The target is the ATP-dependent Clp protease adapter protein ClpS from Pelagibacterium.

Target sequence: MSDTSTKQRTQTKLKTARPKLHKVILINDDYTPREFVVKVLESVFRLAEPQAESIMMTAHQKGAAVIAVYTKEIAETKADEAIELSQQFGFPLMVTTEPEE

Starting antibody Fv, numbered sequentially along each chain: VH: EVQLVESGGGLVQPGGSLRLSCAASEFTFSSYPMSWVRQAPGKGLEWVSVIGLGDIAFYADSVKGRFTISRDSSKNTLYLQMNSLRAEDTAVYYCARSLPGRGLDYWGQGTLVTVSS VL: DIQMTQPPSPLFASVGDRVTITCRASQSVLNVLAWYQQKPGKAPKLLIYKGSTLESGVPSRFSGSGSETEFTLTISSLQPDDFATYYCQQLRGLHPTFGQGTKVEIK

Here is the predicted structure of the unmutated complex.
């Protein structure tokens, strides 16, 4: 199995892997008002209004849209901020993260 | 117990300005959306504005562009800056705490704004 | 904006009556609807939220029902303290609009 290959490499595992970027993804829902979505994109992700509207419309039309790309920690923080803001206003906005290939 | 106390109401001429304040106690102000609701004499309730996390705010169409909601979390105080006042803005103004999907669970006593020549 | 309509005011009733107040939305608000009681010179008081859930400290003679576009506040046996104006509010839309109110007056 894979155990024999990893045993020889564990003694000096190199730390040269480049940082993995993560997408932050807006998931469409039928309940969150469009104006609210645009405001979240502008405030949390600091997007200009035309970009925010384009992303919101893409999510509406295709079910999901990429908001931005960050390092893992930043992407997760931004997604959590968007979700918390939505919950404070009582809306079910969904924002997720996944690795970029 | 949660307490909300409005102040800053009064008589003002059309085109004038006022700033309303709402002092909050007994809760962490920044943890809740805060709202302004008004009631013209003898009339029903009208939602005016809400402010929430990140100081994101929304306004009724009748006041958008003229009114600004804000807050100072260090002073536990909500504000409503009202500019370009009109006679139809005459009302008692309430501040209220919002709960997501639940409603306005605590209200202040209201402060009267009269816009008249 | 979602418009909320309450039937004409006033609604006349006597102590002990079963009182029903309706609220109609111009489009579905799911169950995201609150009811308030207001007495003259006082701030409104939250009674019911999410259409049917009783706020803490509210007497059990108050109940709420309905969903989507039609909601009802019921007072099972009207008490003297219940003569007041009642407002519905939807919280589904971006602008959480109120109905115009229904005043319950002594017959």
């Amino acid at each position: 199995m894979s155990d024999t290959s990893t045993k020889q490499r564990t003694q000096t595992k190199l730390k040269t892997a480049r940082p993995k970027l993560h997408k932050v993804i807006l998931i469409n829902d039928d309940y969150t008002p469009r104006e609210f979505v645009v405001k979240v994109l502008e405030s949390v992700f600091r997007l200009a209004e035309p970009q925010a509207e384009s992303i919101m419309m893409t999510a509406h039309q295709k079910g999901a849209a990429v908001i931005a790309v960050y390092t893992k920690e930043i992407a997760e923080t931004k997604a959590d901020e968007a979700i918390e803001l939505s919950q404070q206003f009582g809306f079910p906005l969904m924002v997720t993260t996944e690795p970029e290939e | 117990e949660v307490q909300l106390v409005e102040s800053g109401g009064g008589l003002v001429q059309p085109g004038g300005s006022l700033r309303l304040s709402c002092a909050a106690s007994e809760f962490t102000f920044s943890s809740y959306p805060m709202s302004w609701v008004r009631q013209a004499p003898g009339k029903g309730l009208e939602w005016v504005s809400v402010i929430g996390l990140g100081d994101i705010a929304f306004y009724a169409d009748s006041v958008k562009g003229r009114f600004t909601i804000s807050r100072d979390s260090s002073k536990n105080t909500l504000y409503l800056q009202m500019n370009s006042l009109r006679a139809e803005d005459t009302a008692v103004y309430y501040c209220a705490r919002s709960l997501p999907g639940r409603g306005l669970d605590y209200w202040g006593q209201g402060t009267l704004v009269t816009v008249s020549s | 904006d979602i418009q909320m309509t309450q039937p004409p005011s006033p609604l006349f009733a006597s102590v002990g009556d079963r009182v029903t107040i309706t609220c109609r939305a111009s489009q579905s608000v799911l169950n995201v609807l609150a009811w308030y009681q207001q007495k003259p010179g006082k701030a409104p008081k939250l009674l019911i939220y999410k259409g049917s859930t009783l706020e803490s400290g509210v007497p059990s003679r108050f109940s709420g029902s309905g969903s989507e576009t039609e909601f009802t506040l019921t007072i099972s046996s009207l008490q003297p303290d219940d003569f007041a104006t009642y407002y519905c509010q939807q919280l589904r839309g971006l602008h959480p609009t109120f109905g115009q109110g229904t005043k319950v007056e002594i017959k």

All structures here are modeled rather than measured, so every effect on binding should be read as a prediction.

The first step combines heavy Pro33Asp with heavy Gly101Lys, a change predicted to hurt binding severely. In the starting design, heavy Pro33 rests against target Gln88 and heavy Gly101 grazes target Gly90. The variant cannot be placed reliably on the target. Two new charges beside uncharged residues may be hard to accommodate, but their effects cannot be separated. The starting design remains the baseline.

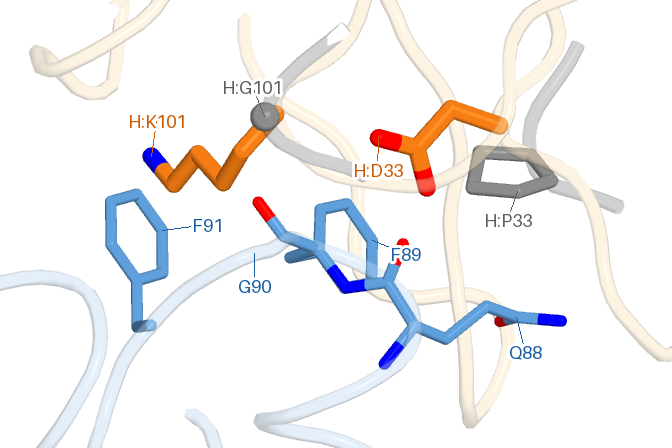
Heavy Pro33Asp and Gly101Lys are overlaid on the earlier pose, with old side chains in gray, new ones in orange, and target Gln88, Phe89, Gly90 and Phe91 in blue. Each close-up shows one of several predicted models, with close polar atoms joined by dashes; the text counts only contacts that most of the models share.

Introducing light Arg92His and light Gly93Glu gives essentially no shift in predicted binding. Light Arg92 lies against target Tyr31 and hydrogen-bonds to its backbone, whereas histidine only brushes target Phe91. The glutamate finds no lasting partner. Light Leu94 gains packing against target Phe91, which may offset the loss at Tyr31. Neither mutation is kept.

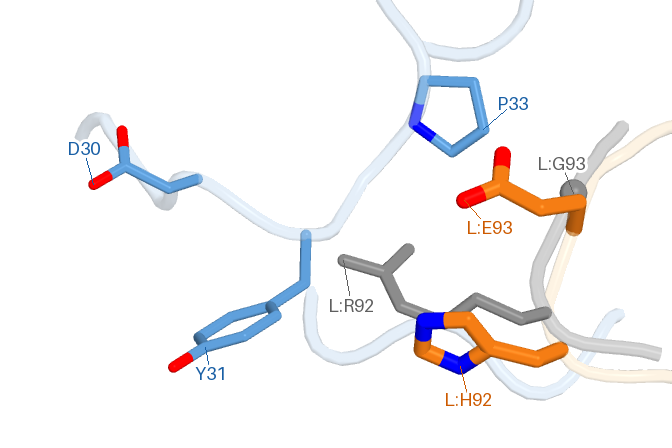
Light Arg92His and Gly93Glu are shown with target Asp30, Tyr31 and Pro33.

Light Arg92Gln with light Leu94Phe is likely, relative to the baseline, to be highly detrimental to predicted binding. The original residues contact target Tyr31 and target Pro33 and Glu35, respectively, and no dependable bound arrangement emerges for the variant. Since the arginine was replaceable in the previous step, crowding by the phenylalanine ring is a plausible but unproven cause. The baseline stands.

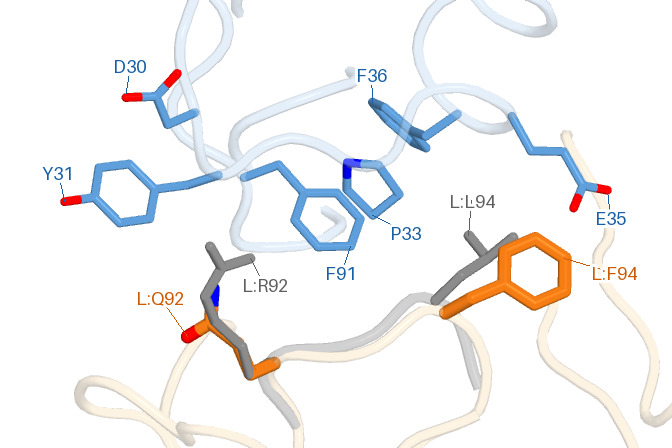
Light Arg92Gln and Leu94Phe are overlaid on the earlier pose near target Tyr31, Pro33, Glu35, Phe36 and Phe91.

The heavy Gly101Gln and light His95Tyr change is predicted to help binding. The glutamine hydrogen-bonds to the backbone of target Gly90, and the tyrosine to target Glu35, where histidine had no stable contact. Light Leu94 adds packing against target Phe36 and Phe91, and the heavy Ser30 backbone bonds to target Gln88, although heavy Pro100 loses its packing against target Gln87 and Gln88. Both longer side chains appear to reach polar groups previously out of range. The pair shares the credit and enters the baseline.

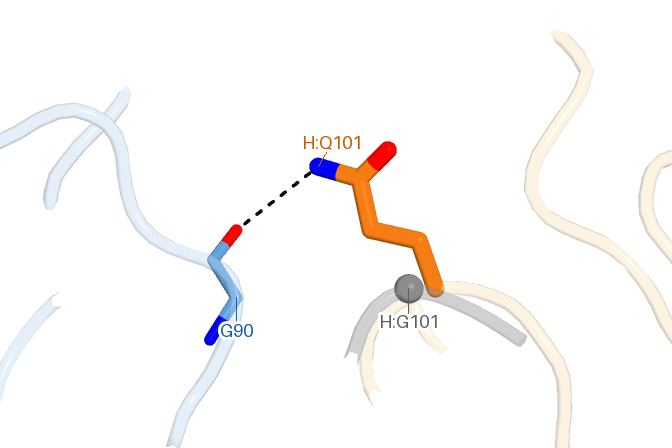
Heavy Gly101Gln is shown with target Gly90.

Introducing heavy Phe58Met brings a steep decline in predicted binding. The phenylalanine sits against target Glu35, Phe36, Lys39 and Phe89, and the methionine variant yields no trustworthy complex. Methionine is also hydrophobic, so this single mutation suggests that the site needs the flat, rigid surface of a ring beside its two phenylalanines. Heavy Phe58 is retained.

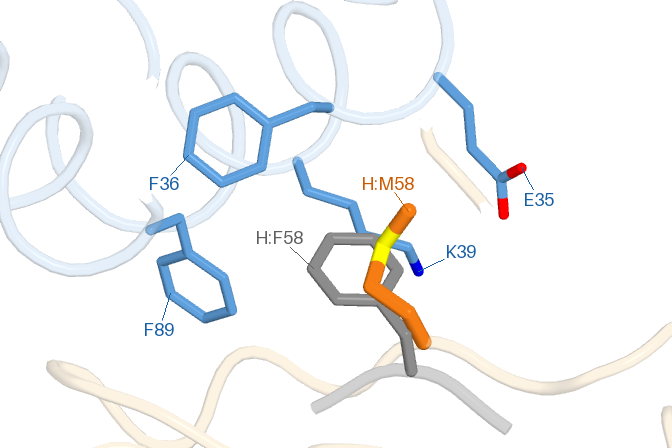
Heavy Phe58Met is shown with target Glu35, Phe36, Lys39 and Phe89.

Heavy Ser31Thr with light Arg92Phe is expected to be neutral for binding relative to the baseline. The backbone hydrogen bond from heavy position 31 to target Gln88 fades to a marginal contact, while phenylalanine lies against target Tyr31 as arginine did. An aromatic ring can apparently supply similar packing without the charge. The baseline is unchanged.

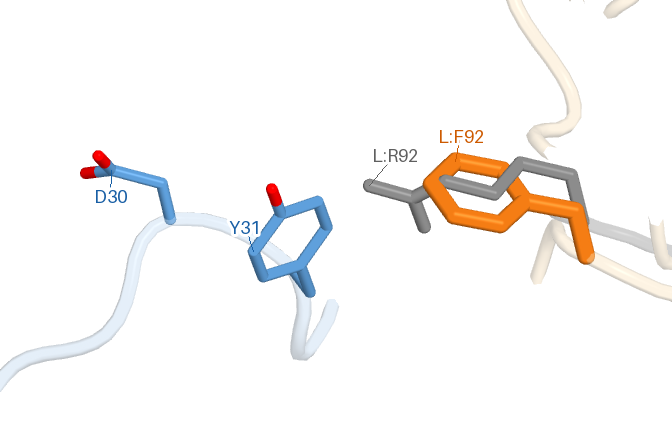
Light Arg92Phe is shown with target Asp30 and Tyr31.

The heavy Pro33Ala change is expected to help binding. Proline packs against target Gln88 and alanine hardly reaches it, so the contacts do not explain the gain. A small, uncharged residue without proline's backbone constraint may let the loop settle more easily. The mutation is carried forward.

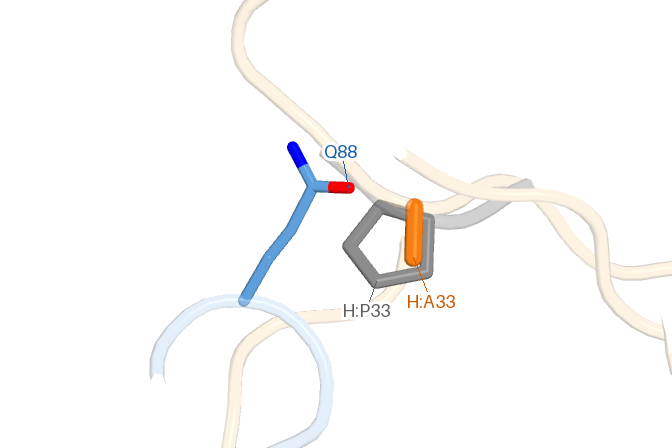
Heavy Pro33Ala is shown with target Gln88.

With heavy Leu53Val introduced, the result is a large drop in predicted binding. Leucine covers target Glu84 and Leu85, whereas valine packs against Leu85 and Gln88 and no longer against Glu84. The backbone hydrogen bond to target Gln88 survives, but heavy Gln101 loses its baseline hydrogen bond to target Tyr31 and its packing against Gly90. A short side chain branched near the backbone seems a poor fit for this stretch of helix, and the mutation is discarded.

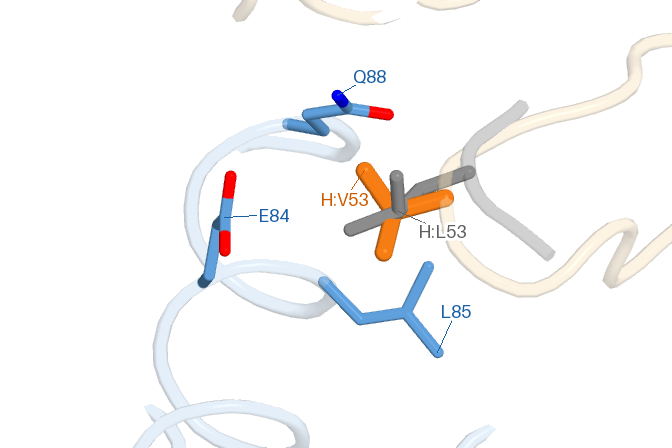
Heavy Leu53Val is shown with target Glu84, Leu85 and Gln88.

Light Val32Thr with light Tyr95His is likely, against the baseline, to be detrimental to modeled binding. Restoring histidine removes the hydrogen bond to target Glu35, and threonine loses valine's faint contact with target Tyr31. Heavy Gln101 also releases target Tyr31 and light Leu94 leaves target Phe91, while heavy Ile56 gains packing against target Phe89. The missing tyrosine hydroxyl may contribute, but this step does not isolate it. Both mutations are dropped.

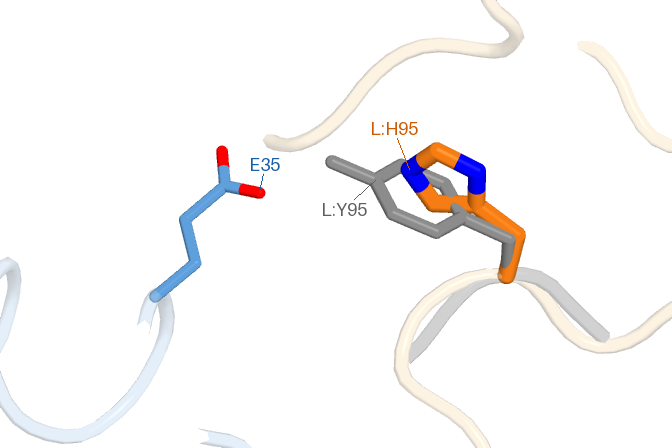
Light Tyr95His is shown with target Glu35.

The light Val32Gly and light Leu91Ala change is modeled as neutral for binding. A glancing contact with target Tyr31 passes from light position 32 to 91. Heavy Gln101 loses its contacts with target Tyr31 and Gly90, but heavy Ile56 and Arg102 now pack against target Phe89, with the arginine also bonding to its backbone. The smaller side chains seem to permit a roughly even exchange of contacts. The baseline stays as it is.

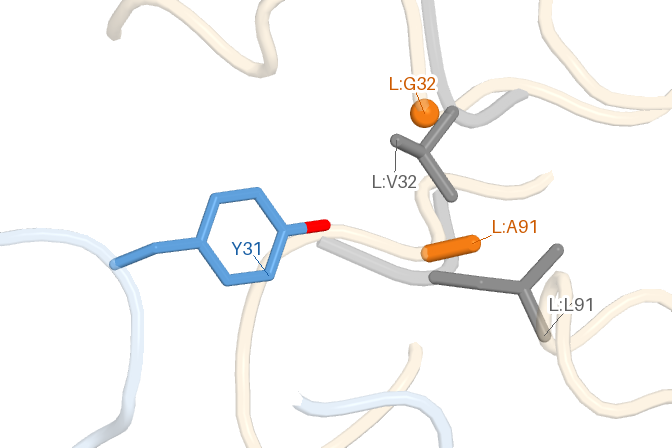
Light Val32Gly and Leu91Ala are shown with target Tyr31.

Introducing heavy Ser98Ala and heavy Gln101Gly produces a decline in computed binding. Neither residue at heavy position 98 engages the target consistently. Glycine at 101, however, forfeits hydrogen bonds to target Tyr31 and the Gly90 backbone, along with packing against Gly90. Losing the glutamine is the likelier cause, though an indirect effect of the alanine cannot be excluded. Neither is adopted.

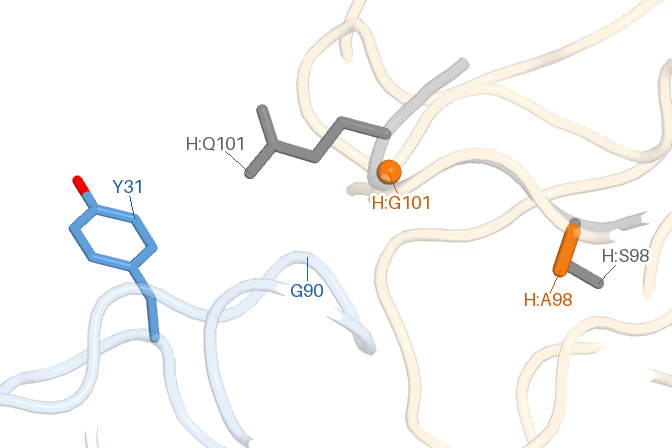
Heavy Ser98Ala and Gln101Gly are shown with target Tyr31 and Gly90.

Heavy Ser30Asn is predicted, relative to the baseline, to be neutral for binding. Serine only skims target Gln88 in this baseline, and asparagine forms a backbone hydrogen bond to it. Serine has made the same bond in an earlier model, suggesting that it owes little to the side chain. Serine stays.

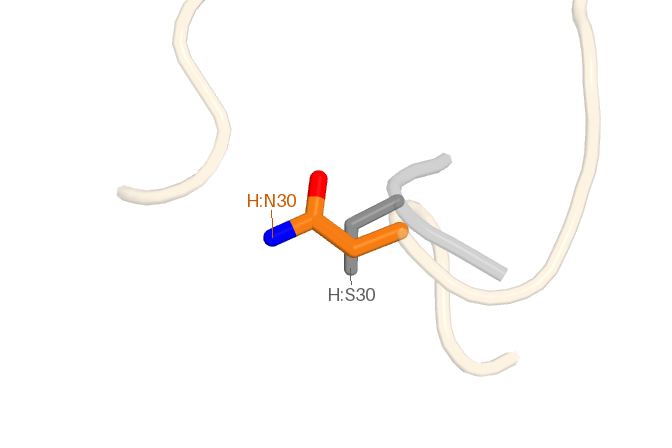
Heavy Ser30Asn is shown with no target residue near enough to be drawn.

The heavy Gln101Asn and light Leu94Trp change is predicted to hurt binding greatly. In the baseline, the glutamine bridges target Tyr31 and Gly90, and the leucine nestles among target Pro33, Glu35, Phe36 and Phe91. The variant has no well-defined position on the target. Asparagine may be too short to span the gap, and tryptophan, like phenylalanine earlier, may be too bulky, though neither is tested alone. Both are set aside.

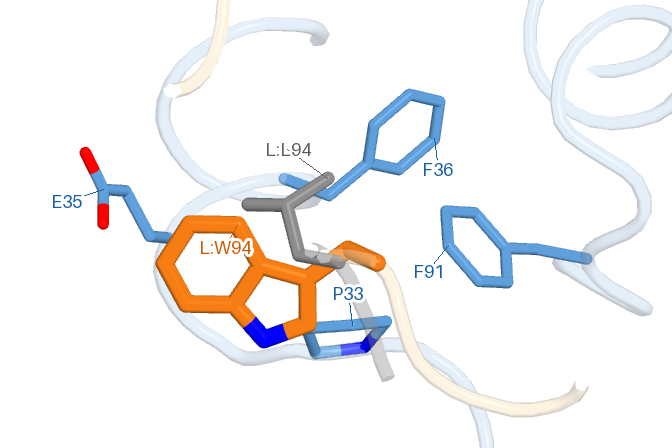
Light Leu94Trp is shown with target Pro33, Glu35, Phe36 and Phe91.

Introducing light Val32Thr alone gives a decline in predicted binding. Both residues make only marginal contact with target Tyr31, and the contacts offer no explanation. The result does mean that the earlier decline with light Tyr95His cannot simply be assigned to the lost tyrosine. The baseline keeps valine.

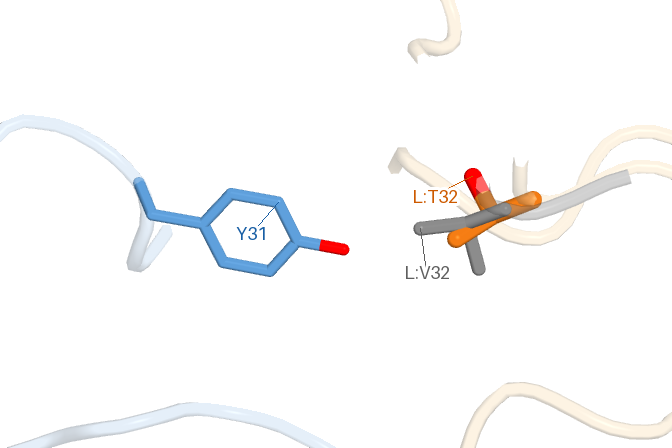
Light Val32Thr is shown with target Tyr31.

Heavy Leu53Lys is expected, relative to the baseline, to be beneficial for binding. Lysine preserves the packing against target Glu84 and Leu85 and the backbone hydrogen bond to target Gln88, and adds a salt bridge with Glu84. Its long carbon chain appears to stand in for leucine, as the shorter valine could not, while bringing a positive charge to the glutamate. The mutation joins the baseline.

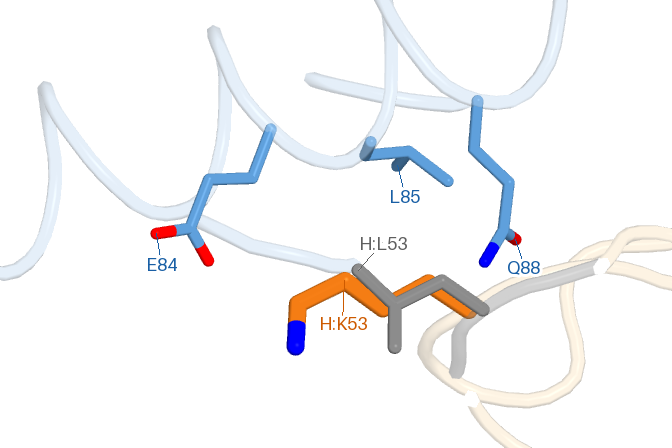
Heavy Leu53Lys is shown with target Glu84, Leu85 and Gln88.

The heavy Gly54Leu and heavy Ile56Leu change is modeled as helping binding. Where glycine only grazes target Ser43, heavy Leu54 lies against target Ser43, Val44 and Glu81. Heavy Leu56 keeps isoleucine's contacts with target Lys39 and Leu85 and trades Ser43 for Phe36 and Phe89, while light Tyr95 loses its packing against target Glu35. Together the leucines seem to cover more of the nonpolar surface of the target's helices, although their shares cannot be separated. Both are kept.

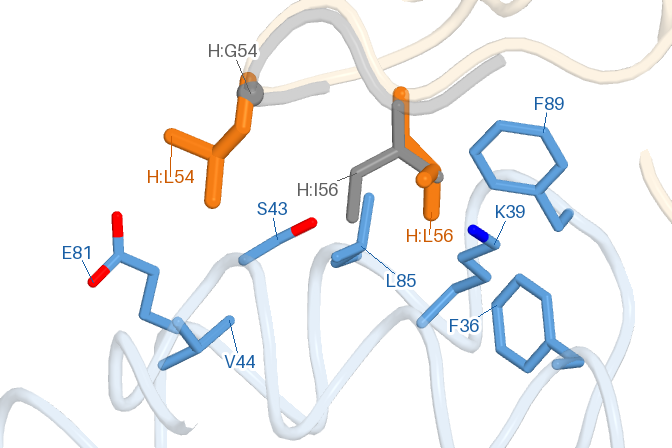
Heavy Gly54Leu and Ile56Leu are shown with target Phe36, Lys39, Ser43, Val44, Glu81, Leu85 and Phe89.

The best design overall carries heavy Pro33Ala, Leu53Lys, Gly54Leu, Ile56Leu and Gly101Gln, together with light His95Tyr. It is predicted to bind far better than the starting design, and its interface is modeled with confidence.

Final sequence: VH: EVQLVESGGGLVQPGGSLRLSCAASEFTFSSYAMSWVRQAPGKGLEWVSVIGKLDLAFYADSVKGRFTISRDSSKNTLYLQMNSLRAEDTAVYYCARSLPQRGLDYWGQGTLVTVSS VL: DIQMTQPPSPLFASVGDRVTITCRASQSVLNVLAWYQQKPGKAPKLLIYKGSTLESGVPSRFSGSGSETEFTLTISSLQPDDFATYYCQQLRGLYPTFGQGTKVEIK

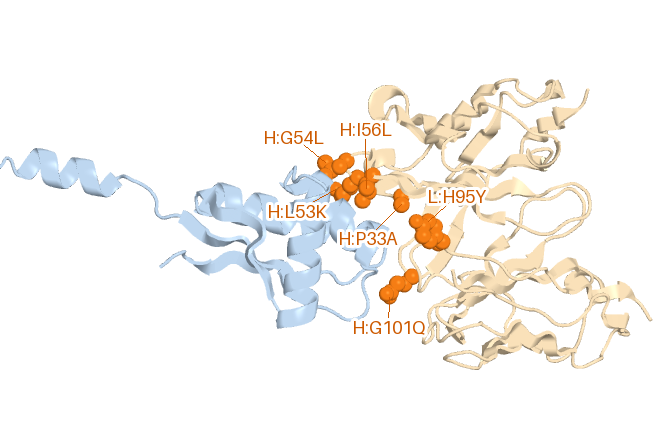
The final complex is shown with the target in pale blue, the binder in pale orange, and side chains that differ from the start as orange spheres.

The predictions favor a binder that covers the target's helices with heavy CDR2. This means an aromatic ring at heavy 58 against target Phe36 and Phe89, leucines at heavy 54 and 56, and a long, positively charged side chain at heavy 53 to meet target Glu84. Backbone groups at heavy 30, 31 and 53 hold target Gln88, with alanine preferred nearby at heavy 33. Glutamine at heavy 101 and tyrosine at light 95, favored as a pair, supply hydrogen bonds to target Tyr31, Gly90 and Glu35. Leucine at light 94 fits among target Pro33, Phe36 and Phe91, whereas light 92 appears more tolerant. The predictions argue against methionine at heavy 58, valine at heavy 53 and threonine at light 32. Less certainly, because these mutations come in pairs, they also disfavor large aromatics at light 94, aspartate at heavy 33, and lysine or a shorter side chain at heavy 101.